Side-chain substitutions in a minibinder against a DUF6471 domain-containing protein

The target was a DUF6471 domain-containing protein from Burkholderiaceae.

Target sequence: MEGNESVWSELASRALRVLLARKEASYADLAAQLGRLGVEETARGVEGKTQRGTYRFLYFLQSLEALHADYPAHWESAMRSSESWEQKASAILEQEIASRPWLTRREVSRRLQTIGEEMTPRNLSAHIRSGGYPATLFIQCAVVCSFDAGMELFMDRSDLRAAARDAMPKIQRGRRKVVNKLEPHGEG

Starting binder sequence: DKELEKLIEKLERTLKEIASLLKEYKEKGAGDLELGAKIKMFIMRAVSTPAWDLKVYILKTEKEAQ

Predicted starting complex, target first:
């Protein structure tokens, strides 16, 4: 809920707003189409999720399906499956990371920390397995695992880069102390 | 800049390790599919981490320059 979530949740908010705009769909239109998929939702619920950007990634997948929107071709197998939406979200993130087998869960977790997301390898694996993870985590993984090419369908790459920069802690310019043996004063 | 110096040293060490593995591949197992796959995986992992660390350094430097 802190600063890193506000940067990333703004991108998730924008992704859903761009989707709605491209499909010329109102909040009520999306709510109705989600209902046809068996996803109970109201226009107010769509508006809230869109404005805050705190929705689960599977909700974005449901929205893509509901509006017949484009998505990366390699997601097709998961999207066409008869699995649950949680399983689809799980499979998609697993597939994206697995296409880079040199990236261990430990390394992905380490990279997430560099962009402000405190995440252990165990927690990351649990999120992937459950499929209930927030859209912000998917966006963050796209940055640190370099699968942001497919994200161009949903947001500008420059916005992803700027978000990563803004989420990083500042470089600590620790004082370079040459020992102050010659001058008995404070930090020099 | 000590952070940049550490990145340079890591990259130099990584390149030396890669060169050593490629010499081993040439001497012992050129054409061995299992050894080749292991070497490819090591190289990709070895390059990926310094590349990310360099990207982080660059982005932090840009942030400080704002």
């Amino acid at each position: 809920m802190e600063g890193n979530e506000s940067v990333w949740s703004e991108l998730a908010s924008r992704a859903l707003r761009v989707l709605l705009a491209r499909k010329e769909a109102s909040y009520a239109d999306l709510a109705a189409q989600l209902g046809r998929l068996g996803v109970e939702e109201t226009a107010r619920g769509v508006e809230g999720k869109t404005q805050r950007g705190t929705y689960r990634f599977l909700y974005f997948l449901q929205s893509l399906e509901a509006l017949h929107a484009d998505y990366p071709a390699h997601w097709e197998s998961a999207m066409r499956s008869s699995e649950s939406w949680e399983q689809k979200a799980s499979a998609i993130l697993e597939q994206e990371i697995a296409s880079r087998p040199w990236l261990t869960r430990r390394e992905v977790s380490r990279r997430l920390q560099t962009i402000g997301e405190e995440m252990t390898p165990r927690n990351l694996s649990a999120h992937i397995r459950s499929g209930g993870y927030p859209a912000t985590l998917f966006i963050q993984c796209a940055v640190v695992c370099s699968f942001d090419a497919g994200m161009e369908l949903f947001m500008d790459r420059s916005d992803l880069r700027a978000a990563a920069r803004d989420a990083m802690p500042k470089i600590q310019r620790g004082r370079r102390k040459v020992v102050n043996k010659l001058e008995p004063h404070g930090e020099g | 800049d000590k952070e940049l110096e550490k990145l340079i040293e890591k990259l130099e060490r990584t390149l030396k390790e890669i060169a050593s593995l490629l010499k081993e591949y040439k001497e012992k197992g050129a054409g061995d599919l299992e050894l080749g796959a292991k070497i490819k995986m090591f190289i990709m992992r070895a390059v990926s981490t310094p590349a990310w660390d360099l990207k982080v350094y660059i982005l932090k430097t840009e942030k400080e320059a704002q």

All structures and effects on binding described here were computed predictions, and none was measured.

1. Where binder Leu59 was changed to Glu, predicted affinity slipped relative to the starting design, which remained the baseline for comparison. Leu59, in the binder's second helix, had rested against target Arg161, Arg165 and Met168. Glutamate formed a salt bridge with Arg165 but left Arg161, as did binder Glu62. The new charge pair apparently did not replace leucine's nonpolar contact with the arginine stems.

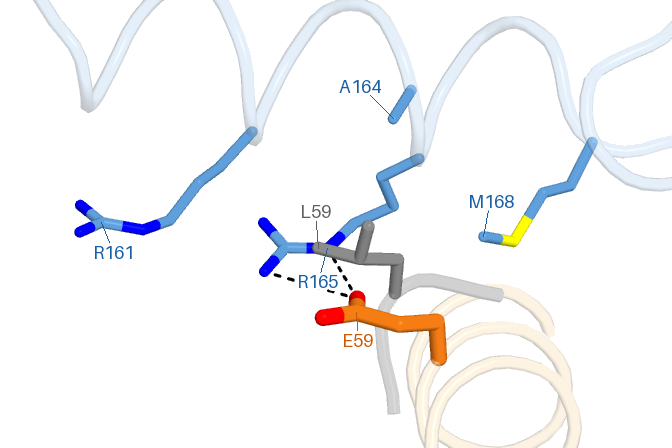
Leu59 to Glu beside target Arg161, Arg165 and Met168, with the old side chain in gray, the new one in orange and target residues in blue. Only one of the repeated predictions is pictured each time, with dashes for its possible hydrogen bonds; the description keeps to bonds found in a majority of the models.

2. Under the substitution of Trp52 to Lys, the modelled interface became far weaker. In the second helix, the tryptophan had lain against target Arg111, Ile115, Val143 and Val144 and hydrogen-bonded to Thr114. The mutant could not be placed reliably on the target. A flexible, charged chain was probably a poor replacement for a broad ring in this largely nonpolar site.

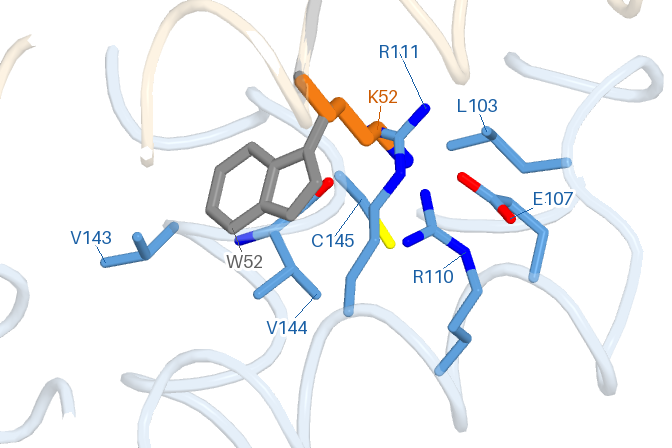
Trp52 to Lys, superposed on the baseline's pose, near target Arg110, Arg111, Val143 and Val144.

3. When Met44 to Leu and Arg45 to Ile were applied together, predicted binding weakened. Leucine touched target Trp102, as methionine had, while isoleucine exchanged the arginine's hydrogen bond to the Trp102 backbone for nonpolar contact. These modest differences did not establish a cause, and neither substitution could be blamed individually.

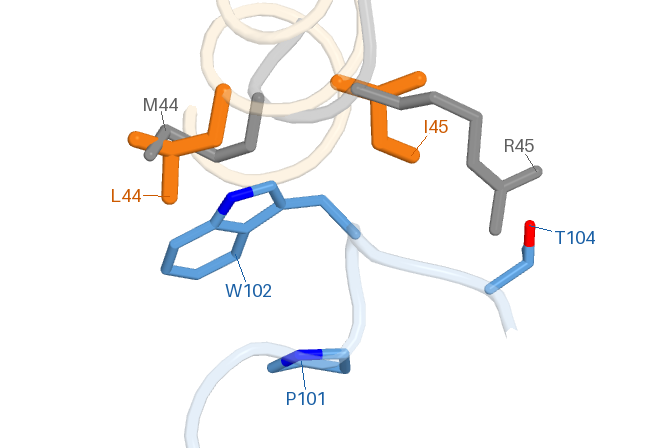
Met44 to Leu and Arg45 to Ile beside target Pro101, Trp102 and Thr104.

4. Met44 to Gln with Tyr57 to Phe was predicted to make the binder hold the target about as well as before. Glutamine, similar in length to methionine, still leaned on target Trp102, and binder Arg45 now did so too. Neither ring at position 57 engaged the target consistently. Position 44 thus seemed to tolerate a polar group, although the baseline stayed unchanged.

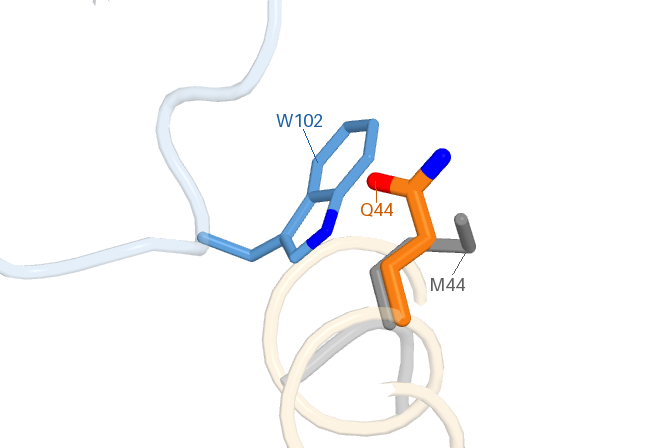
Met44 to Gln beside target Trp102.

5. Where Lys60 was changed to Trp, predicted affinity was essentially preserved. Both side chains lay against target Met168 and Ile171, while binder Val56 lost its contact with Met168 in the mutant. The lysine's hydrocarbon stem may already have supplied what this nonpolar patch could use, and the larger ring was not adopted.

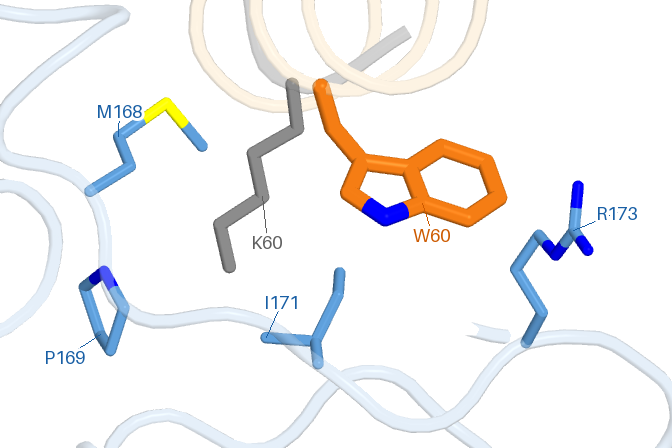
Lys60 to Trp near target Met168, Pro169 and Ile171.

6. Under Met41 to Phe and Arg45 to Gln, the computed interface became neither appreciably stronger nor weaker, and the baseline stood. Phenylalanine took over methionine's contacts with target Pro101 and Trp102. Glutamine rested on Trp102 without the arginine's backbone hydrogen bond. That bond therefore appeared dispensable, making its loss an unconvincing explanation for mutant 3.

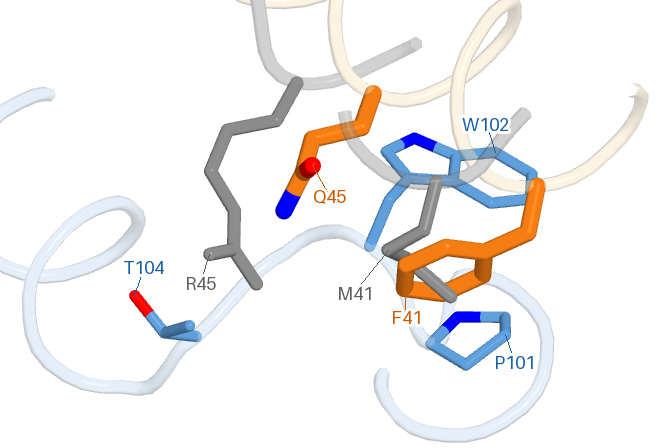
Met41 to Phe and Arg45 to Gln beside target Pro101 and Trp102.

7. When Phe42 to Lys was applied, predicted binding strengthened, and this mutant became the baseline. Position 42 lay in the second helix but had no lasting contact with the target in either form, so the contacts did not explain the gain. Lysine generally suits a solvent-facing helical position better than phenylalanine, which was one possible reason.

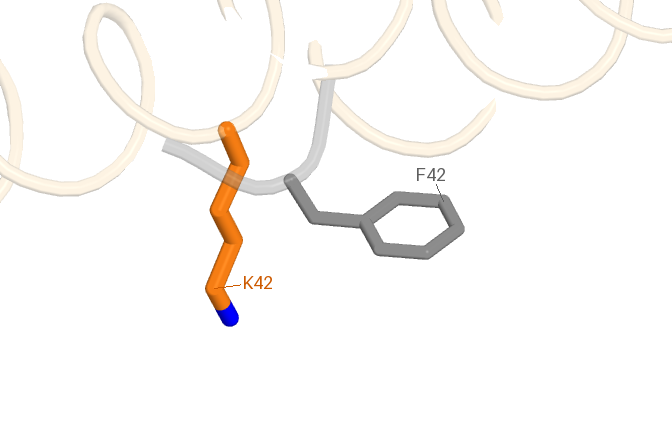
Phe42 to Lys, with no target residue near enough to be drawn.

8. Leu15 to Arg with Met44 to Ile was predicted to make the binder hold the target better, and both were carried forward. Position 15, in the first helix, stayed clear of the target, and isoleucine retained methionine's contact with target Trp102. Binder Val56 gained contact with target Thr114, and Arg45 recovered its bond to the Trp102 backbone. Less favorably, binder Thr49 lost a hydrogen bond to target Glu107, and binder Lys10 approached the similarly charged target Arg110. The binder may have settled differently, but neither substitution could be credited alone.

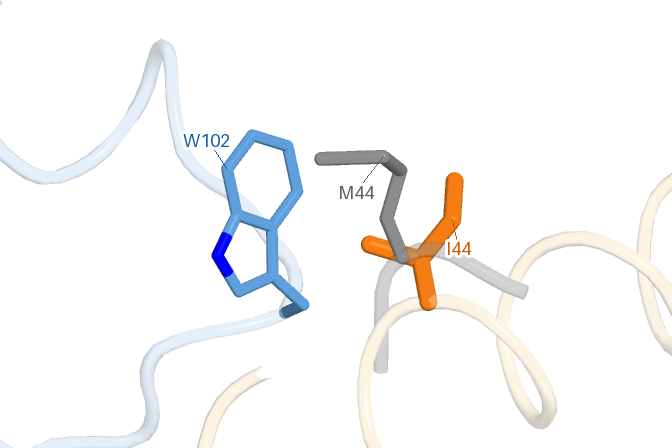
Met44 to Ile beside target Trp102.

9. Where Leu54 was changed to Ala, predicted affinity was largely preserved, leaving the baseline in place. Neither residue at this second-helix position maintained contact with the target. Binder Thr49 regained its bond to target Glu107 and binder Glu64 reached target Arg173, while Val56 left Thr114. The bulk of Leu54 appeared unnecessary for binding.

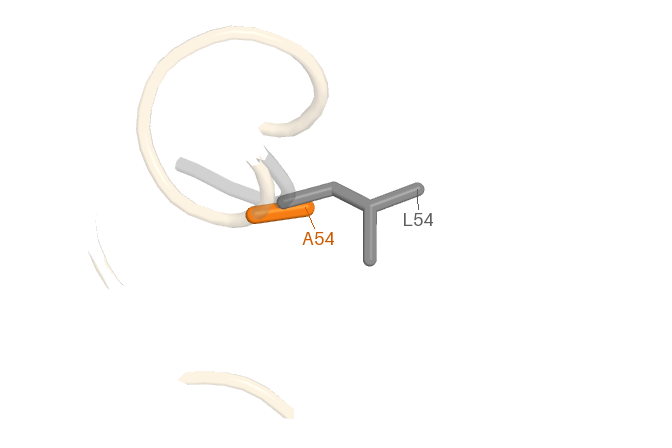
Leu54 to Ala, with no target residue near enough to be drawn.

10. Under Lys63 to Phe, the modelled interface became weaker. Near the end of the second helix, the lysine had lain along target Arg165 and Asp166 and hydrogen-bonded to the backbone of Asp166 and Met168. Phenylalanine touched Arg165 and Lys170, but its ring could not donate those bonds. Their loss, together with that of the salt bridge from binder Glu62 to Arg165, plausibly accounted for the decline.

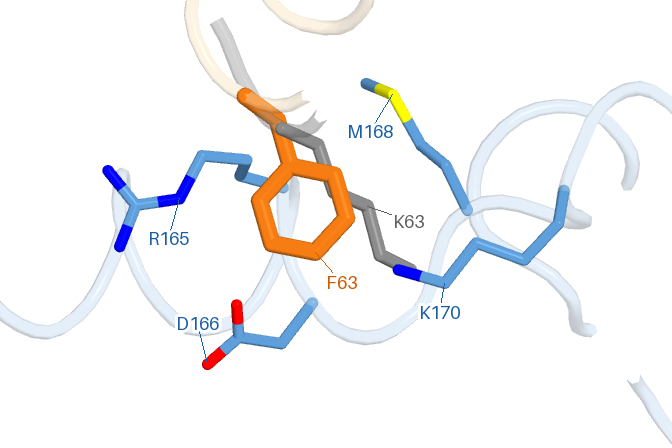
Lys63 to Phe among target Arg165, Asp166, Met168 and Lys170.

11. When Leu59 to Glu was applied to the current baseline, predicted binding weakened, as it had in the starting design. This time glutamate formed salt bridges with both target Arg161 and Arg165 and still touched Met168, but it lost leucine's close packing against the arginines. The repeated result suggested that nonpolar contact mattered more here than charge pairing, perhaps because partly burying a carboxylate is costly.

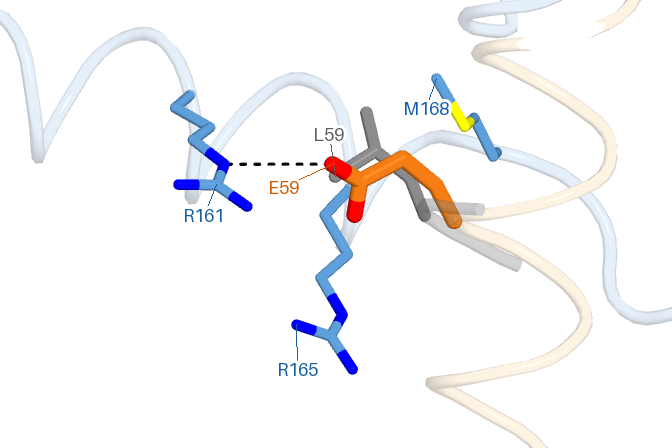
Leu59 to Glu among target Arg161, Arg165 and Met168.

12. Pro50 to Phe was predicted to make the binder hold the target better, and the mutant became the baseline. Neither residue made lasting contact with the target, and the only addition was a distant one, between binder Glu3 and target Ile171. Proline lacks a backbone amide hydrogen and disrupts helices, so its removal may have steadied the helix bearing Trp52, although the contacts could not confirm this.

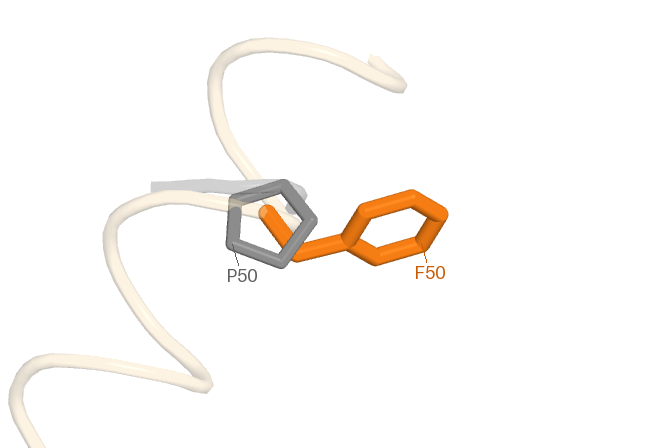
Pro50 to Phe, with no target residue near enough to be drawn.

13. Where Glu62 was changed to Asp, predicted affinity slipped. From the second helix, the glutamate had formed salt bridges with target Arg161 and Arg165, whereas aspartate paired only with Arg161. Since the charge was unchanged, the shorter side chain probably lacked the reach to engage both arginines.

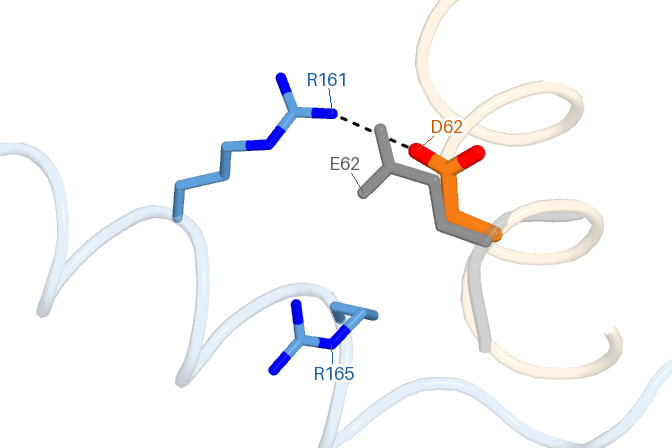
Glu62 to Asp beside target Arg161 and Arg165.

14. Under Arg45 to Glu and Gln66 to Leu, the computed interface was about as strong as the baseline's, and neither substitution was retained. Glutamate gave up the hydrogen bond to the backbone of target Trp102 and only grazed that residue. At the binder's C-terminus, leucine settled against target Arg165, which glutamine had merely brushed. The effects may have offset each other, or both may have been small.

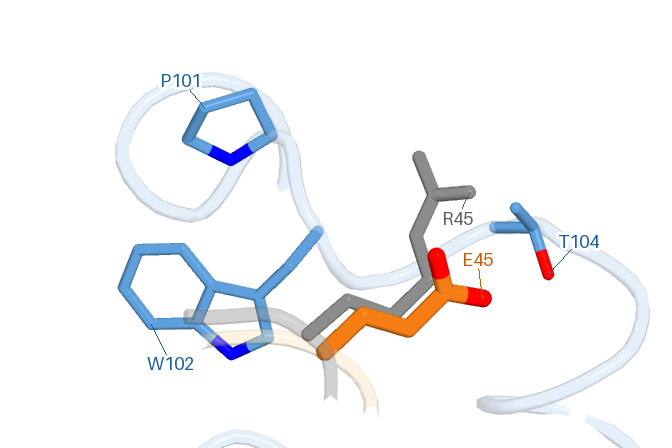
Arg45 to Glu near target Pro101, Trp102 and Thr104.

15. When Lys55 to Tyr and Lys63 to Tyr were applied together, predicted binding weakened greatly. Position 55, in the second helix, merely traded a glancing contact with target Ser146 for one with Arg161. Tyr63 still touched target Arg165 but lost lysine's bonds to the backbone of Asp166 and Met168, and the salt bridge from binder Glu62 to Arg165 disappeared. This echoed mutant 10 and suggested that an aromatic ring was unsuited to position 63, though the larger decline could not be assigned to either tyrosine.

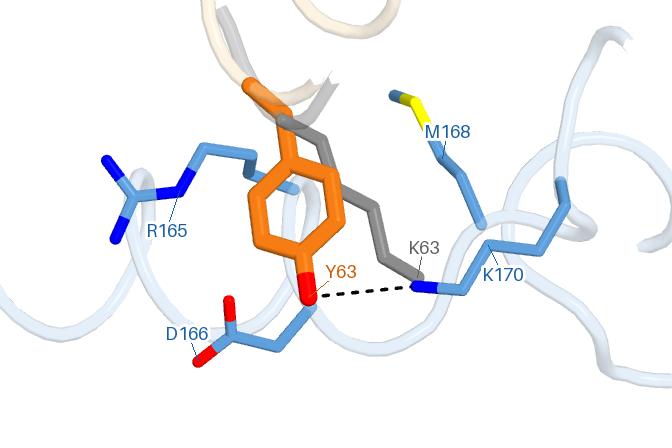
Lys63 to Tyr among target Arg165, Asp166, Met168 and Lys170.

16. Glu62 to Phe was predicted to make the binder hold the target less well. The salt bridges with target Arg161 and Arg165 vanished, and the ring found no consistent partner in their place. Binder Arg45 and Val56 also lost their contacts with target Trp102 and Thr114, respectively. Taken with mutant 13, this implied that position 62 benefited from both glutamate's charge and its length.

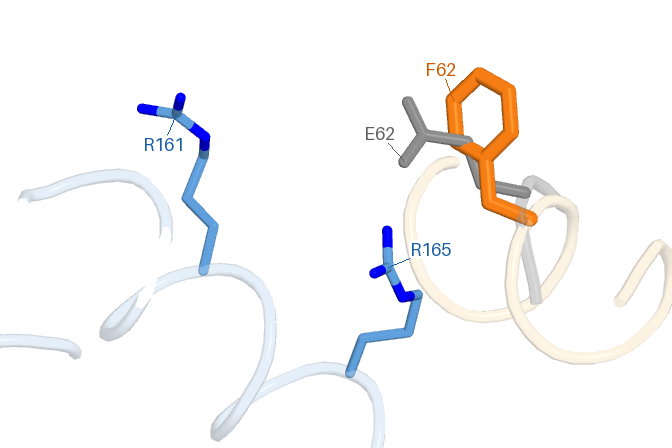
Glu62 to Phe near target Arg161 and Arg165.

17. Where Trp52 was changed to Asp, predicted affinity fell steeply, and no dependable bound arrangement emerged. A short carboxylate could hardly cover target Ile115, Val143 and Val144 as the tryptophan had, and the nearby Arg110 and Arg111 evidently offered no rescue. With both lysine and aspartate faring so badly, the likely cause was the loss of the large nonpolar ring, whatever the sign of the charge replacing it.

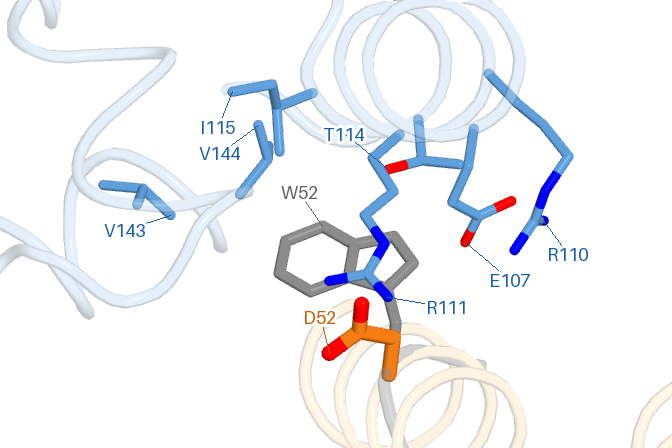
Trp52 to Asp, superposed on the baseline's pose, near target Arg111, Thr114, Ile115, Val143 and Val144.

18. Under Ile44 to Val and Lys60 to Met, the modelled interface became neither notably stronger nor weaker, and the baseline was kept. Valine still met target Trp102, and methionine reproduced lysine's contacts with target Met168, Pro169 and Ile171. Several neighboring binder residues added contacts, while Val56 left Thr114. As in mutant 5, position 60 seemed to act through its nonpolar surface, with little need for a charge.

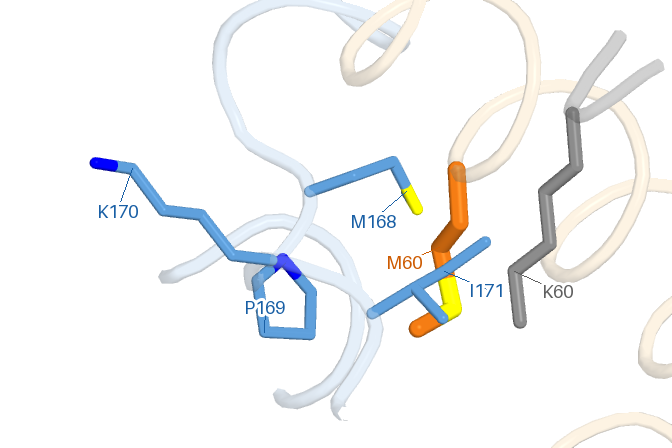
Ile44 to Val was paired with Lys60 to Met, the latter shown beside target Met168, Pro169 and Ile171.

The best design overall was mutant 12, which carried Leu15 to Arg, Phe42 to Lys, Met44 to Ile and Pro50 to Phe. It was predicted to bind far better than the starting design, and its interface was modelled with confidence.

Final binder sequence: DKELEKLIEKLERTRKEIASLLKEYKEKGAGDLELGAKIKMKIIRAVSTFAWDLKVYILKTEKEAQ

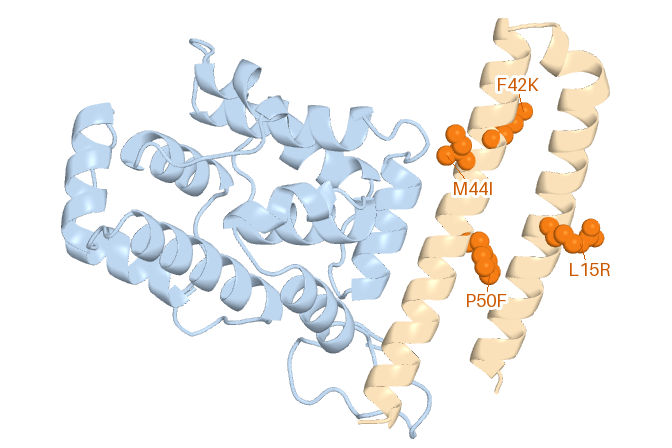
The final complex, with the target in pale blue, the binder in pale orange and the side chains that differ from the start as orange spheres.

For this target, the predictions favored an interface carried by the binder's second helix and anchored by Trp52, a large aromatic residue against target Arg111, Ile115, Val143 and Val144. Toward the end of that helix, they favored nonpolar Leu59 against target Arg161, Arg165 and Met168, a full-length glutamate at 62 to pair with both arginines, and Lys63 to bond to the backbone of Asp166 and Met168. Binder Ser48 and Asp53 also formed polar contacts with target Arg111 and Arg110, respectively, but were never varied.

The binder positions around target Trp102 (41, 44 and 45) were more permissive, as was position 60, which accepted varied side chains with enough nonpolar surface for target Met168 and Ile171. Every predicted gain included a substitution away from direct contact, which suggested that the binder's own surface and helix regularity also mattered; lysine was preferred to phenylalanine at 42, and phenylalanine to proline at 50. The changes to avoid, on these predictions, were a charged residue at 52, glutamate at 59, a shorter acid or an aromatic ring at 62, an aromatic ring at 63, and the combination of Leu44 with Ile45.